Biochemist: The target is an archaeal DUF6782 domain-containing protein: MNSKERLKLSWKITNHINKKFCKNRLIIDKILFFNSIRKSKGCGVVHGFYDSNSKMIGIKNDISLIEQIETLCHELTHAYQHQIEKNNKLVHNKVGNKIFSKFMKSTEDILKISLSR

The starting nanobody, numbered sequentially along the chain, is: DVQLVESGGGLVQPGGSLRLSCAYSGSTFFIYNIDWYRQAPGKERELVAGINLGLLGEADSTNYADSVKGRFTISRDSAKNTVYLQMNSLKPEDTAVYYCNARKPGFYGKESYWGQGTQVTVSS

Here is the predicted structure of the unmutated complex.
Amino acid sequence: MNSKERLKLSWKITNHINKKFCKNRLIIDKILFFNSIRKSKGCGVVHGFYDSNSKMIGIKNDISLIEQIETLCHELTHAYQHQIEKNNKLVHNKVGNKIFSKFMKSTEDILKISLSR
Amino acid sequence: DVQLVESGGGLVQPGGSLRLSCAYSGSTFFIYNIDWYRQAPGKERELVAGINLGLLGEADSTNYADSVKGRFTISRDSAKNTVYLQMNSLKPEDTAVYYCNARKPGFYGKESYWGQGTQVTVSS
């Protein structure tokens, strides 16, 4: 899939999750794909981000489609924590994992429908 | 939750062939990679071959350790949820327990699942 097709898929997933789990109240102003920029110090490779101020999601370009879908659902989980749960601290905890798992399962379901017809 | 079951190991003479199978089951839709590793007695587990699984019409891609290139072939039958390792021109140094490993996404980081392994012995 080219980058335009991956962006269209990302919005399809986002809009589906928003409708199904967020009553369309989730605000994502932009989804963009970025190339790696070498960091001088810090953690390992960053696959994506959610920026709570701008409500933007970034997804790394040079990873597999499956990894990009996971990254999107991961950052949508953080958007949910921020905007729906009203939590200013975006955390990796048991509640977050449950939300992420629901987003991933729902994404699997819409992708399976597309593959079957 | 993913389960992996390896099979197809055994005793074979140098120059012989074996085909290993890795059957995967459970929550498998988002598995993006399956690797074969091997571990000989007293040695560290080493990567032998890997397959990156395509989604939505994307092709699978494969990679091999230098020591097995041209002799081993990794492949997938997605209808059977099985990855194969065809091992040709086997050498005594290929003797090891062979493990398959599957990787899928997880909230705390990528999740890795291992089979219990299958013994391959190459001996005259």

Structural biologist: All structures and binding effects here are computed rather than measured, and could be mistaken.

Biochemist: The first edit is L55W in CDR2, where the leucine rests on target I66. Is the variant predicted to bind more tightly than the start?

Structural biologist: No, less tightly, by prediction. Tryptophan reaches target L65, I66, I69 and L111, but binder F30 loses I66. The bulky ring may crowd its neighbour.

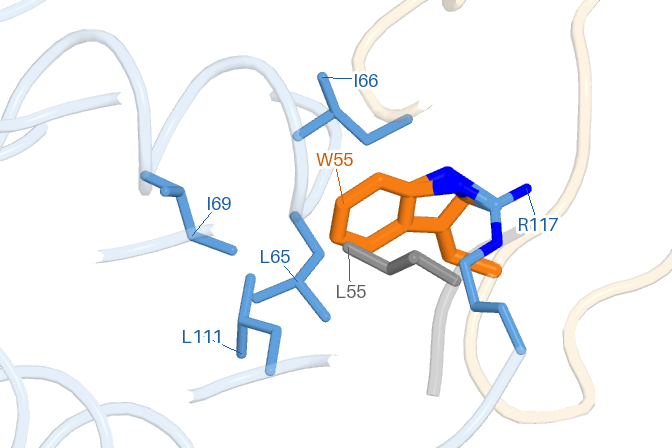
L55W near target L65, I66, I69 and L111, with the old side chain gray, the new orange and the target blue. Each close-up shows one of several predicted models, with close polar atoms joined by dashes; the discussion ignores those that don't recur across predictions.

Biochemist: Next come F30Y, L55W, L56G and E58Y. F30 touches target I66, I69, M104 and E108; L56 touches M1, L65 and L115; E58 forms a salt bridge with R6. Harmful or helpful?

Structural biologist: Very harmful in the model, with no reliable placement. Removing a leucine and a salt bridge while adding bulk may be too much.

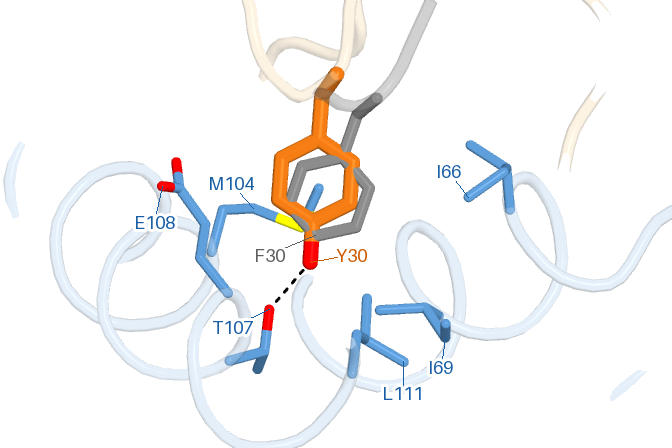
F30Y near target I66, I69 and M104.

Biochemist: Take F30L, Y32K, Y108S and K110P. Y32 lies against target I66 and E67, Y108 against H92, N93 and N97, and K110 pairs with E67. Would dropping this design mean missing a better predicted binder?

Structural biologist: No, predicted binding declines. K32 pairs with target E70, but L30 loses I69, P110 loses the salt bridge, and S108 only hydrogen-bonds to N97. The losses presumably outweigh the gain.

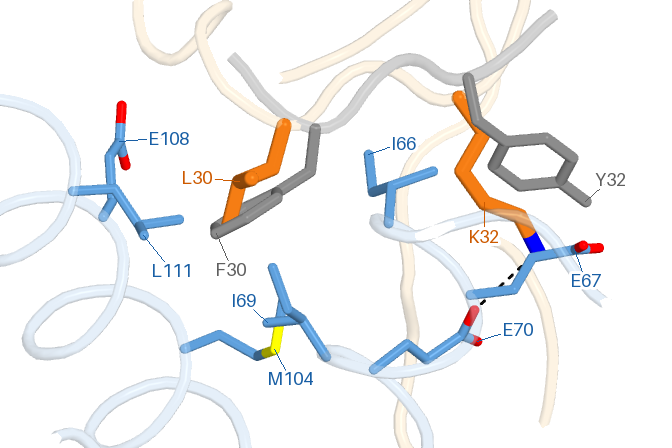
F30L and Y32K near target I66, E67 and E70.

Biochemist: Are F30Y, L56H, P105I and Y108R favourable? P105, in CDR3, sits against target I66, E70 and M104.

Structural biologist: No, the prediction is strongly unfavourable, with no dependable pose. More polar groups at 30 and 56 may suit that greasy surface poorly, but no edit is isolated.

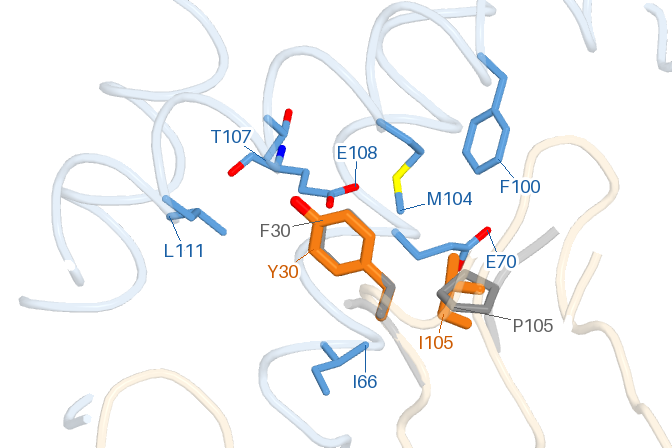
F30Y and P105I, laid onto the earlier pose, near target I66, E70 and M104.

Biochemist: Are F29Y, L53Y, E58W and Y108S expected to tighten binding? F29, in CDR1, lies along target E108, L111, K112 and L115, while L53 grazes I66.

Structural biologist: No, modelled binding is far weaker and the pose uncertain. The larger aromatics may not fit.

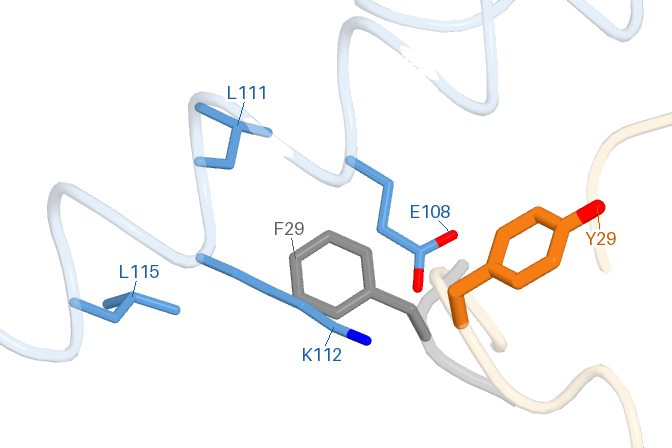
F29Y, laid onto the earlier pose, near target L111, K112 and L115.

Biochemist: Do I31L, L55A, P105I and K110Y harm or help? I31 only brushes target I66.

Structural biologist: They are predicted to harm. A55 keeps target I66, I105 and Y110 reach H47, and the L31 backbone bonds to R117. Those gains may not repay losing the E67 salt bridge and proline's contact with M104.

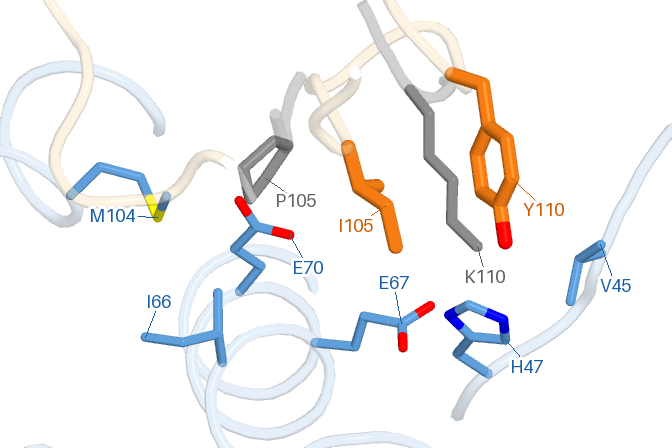
P105I and K110Y near target H47, E67 and E70.

Biochemist: Consider Y32V, L55I, F107K and Y108L. F107 nestles among target H74, T77, H78, H92, G96, N97 and F100. Would skipping this design cost a better predicted binder?

Structural biologist: No, computed binding falls. V32 loses target I66, L108 holds only H92, and K107 keeps just N97 and F100. A charged, flexible chain probably fills that pocket less well than a ring. The start remains the working design.

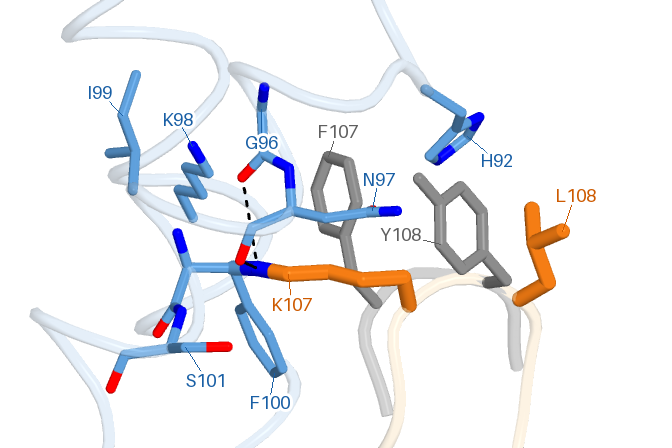
F107K and Y108L near target H92, N97 and F100.

Biochemist: Is the set S27R, F29L, Y32K and S112D favourable? Neither serine has a steady contact, while F29 and Y32 lie on target helices.

Structural biologist: Yes, favourable in the prediction, and it becomes the working design. R27 forms salt bridges with target E108 and D109 and bonds to the K105 backbone, despite the like charge of K112 nearby. L29 packs on E108, L111 and K112, K32 pairs with E70, and D112 makes no steady contact. Charge matching plausibly helps, though the edits share the credit.

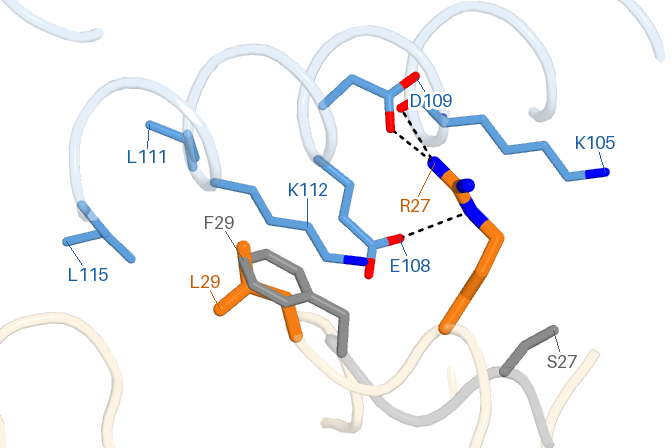
F29L and S27R near target K105, E108, D109 and L111.

Biochemist: From there, is a design with L29R, F30Y, E58W and F107S predicted to bind more tightly? L29 and F30 both touch target L111, E58 meets R6, S64 and L65, and F107 fills its pocket.

Structural biologist: No, far less tightly by prediction, and no pose is trustworthy. Several hydrophobic anchors probably fail together.

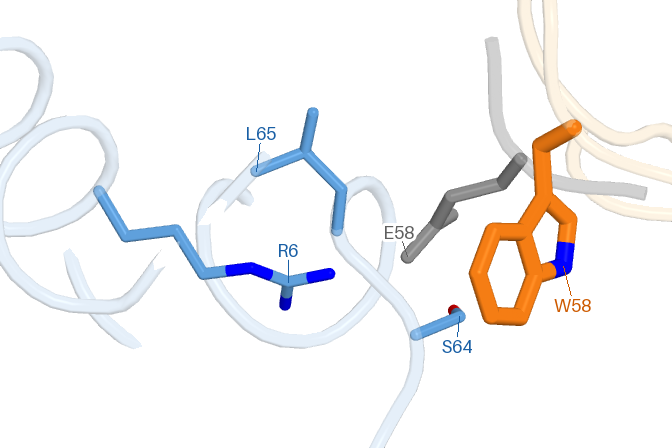
E58W, laid onto the earlier pose, near target R6, S64 and L65.

Biochemist: Are R27K, F30L, G106L and Y108Q harmful or helpful? R27 holds target E108 and D109, and G106 skims E70, N97 and F100.

Structural biologist: Very harmful, as modelled. K27 merely grazes target K105 and E108, L106 finds little to hold, and binder F107 loses its backbone bond to N97. Lysine may lack the reach and branched hydrogen bonding of arginine.

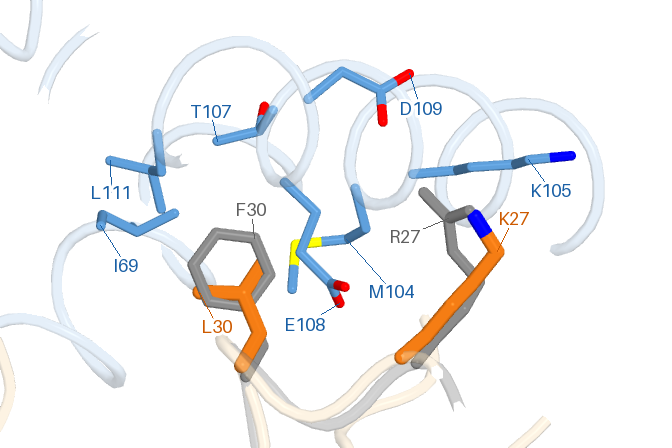
F30L and R27K near target M104, K105, E108 and D109.

Biochemist: N33S changes a CDR1 residue with no steady target contact. Would leaving it out mean missing a better predicted binder?

Structural biologist: Yes, it is predicted to bind better and joins the working design. Serine makes no steady contact either, so the contacts don't explain the gain.

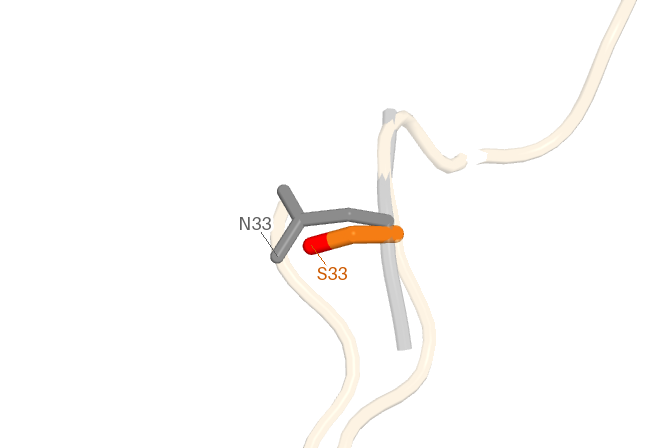
N33S, with no target residue close enough to draw.

Biochemist: Are P105S, G106K, F107Y and Y108H favourable? These CDR3 positions span target E70, F100, M104 and the pocket by H92.

Structural biologist: No, strongly unfavourable in the model. The pose shifts: S105 and H108 hydrogen-bond to target E70, while Y107 touches only E70, H74 and F100. The more polar loop seems to slip from its pocket.

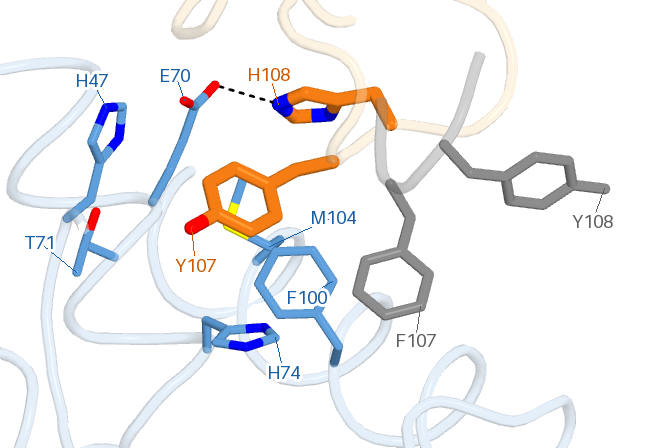
F107Y and Y108H near target E70, H74 and F100, with the old binder laid onto the new pose.

Biochemist: Is a variant with F30L, R103K, Y108A and K110P predicted to bind more tightly than the working design? F30 now touches target I69, M104, T107, E108 and L111, and Y108 touches H92, N93 and N97. R103 and K110 have no steady partners.

Structural biologist: Yes, more tightly by prediction, so all are carried forward. L30 packs on target I66 and E108, K32 gains I66, A108 barely reaches H92 and N97, and K103 and P110 remain unpartnered. The contacts offer no clear reason. F30L and K110P also appeared in a design predicted to be weaker, so context may matter; K110 then had a salt bridge to lose.

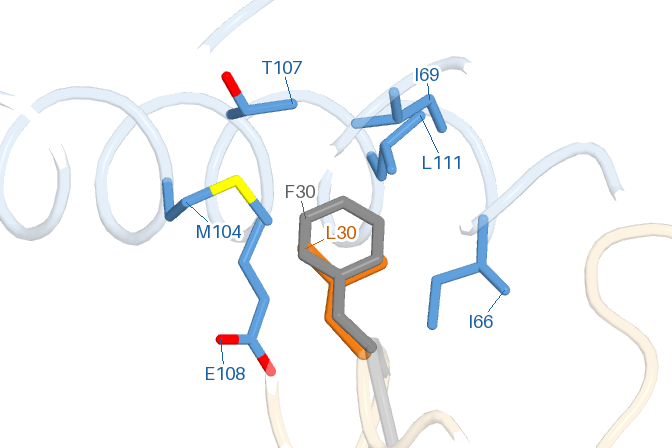
F30L near target I66, M104 and E108.

Biochemist: Do L29R, L53V, E58D and F107Y harm or help? L29 reaches target L111 and L115, L53 grazes I66, E58 holds S64 and L65, and F107 is in its pocket.

Structural biologist: They do considerable harm in the prediction. R29 loses both target leucines, V53 has no steady contact, D58 trades S64 and L65 for M1 and R6, and Y107 loses H78. Poorer hydrophobic packing is a plausible cause.

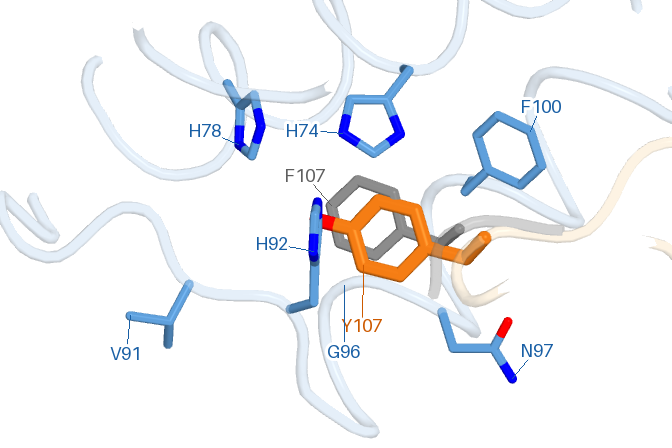
F107Y near target H74, H78, H92 and F100.

Biochemist: R27S restores serine where arginine engages target K105, E108 and D109. Would dropping it mean missing a better predicted binder?

Structural biologist: No, predicted binding declines. Serine offers just a hydrogen bond to target E108. This lone edit shows that arginine contributes, probably through its salt bridges.

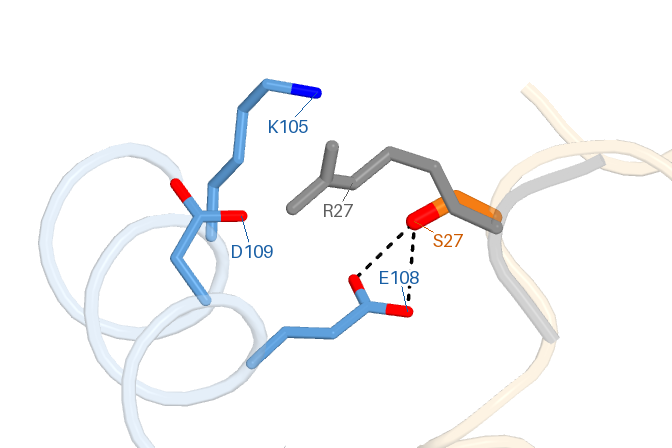
R27S near target K105, E108 and D109.

Biochemist: Which design comes out best?

Structural biologist: The one carrying S27R, F29L, F30L, Y32K, N33S, R103K, Y108A, K110P and S112D. It is predicted to bind far better than the start, with a confidently modelled interface: DVQLVESGGGLVQPGGSLRLSCAYSGRTLLIKSIDWYRQAPGKERELVAGINLGLLGEADSTNYADSVKGRFTISRDSAKNTVYLQMNSLKPEDTAVYYCNAKKPGFAGPEDYWGQGTQVTVSS

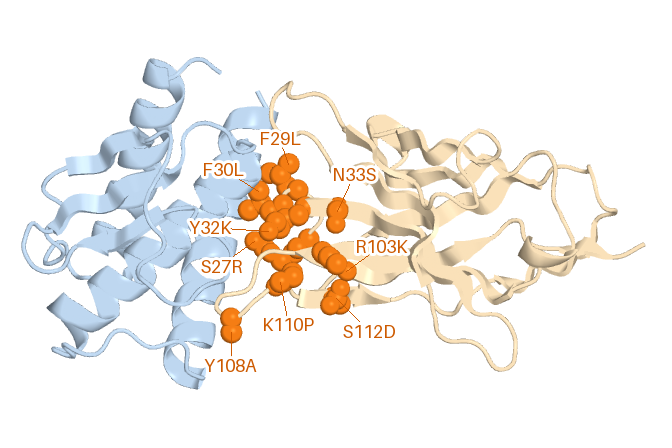
The final complex, target pale blue and binder pale orange, with side chains that differ from the start as orange spheres.

Biochemist: What does this target want from a binder?

Structural biologist: The predictions favor positive charges facing its acidic residues: arginine at 27 for target E108 and D109, with binder K32 meeting E70 and K104 meeting E108. They favor moderate hydrophobic side chains along its helices, with leucines at 29, 30, 55 and 56 covering target L65, I66, L111 and L115. Binder E58 sits by target S64 and L65, P105 by F100 and M104, and F107 in the histidine-lined pocket. Serine is preferred at 33, and large side chains at 108 and 110 appear dispensable.

They disfavor serine at 27 and tryptophan at 55, each tried alone. Designs with arginine at 29, tyrosine at 30, or any replacement of L56, E58, P105 or F107 also fare worse, though those edits always come in groups, so their individual costs are uncertain.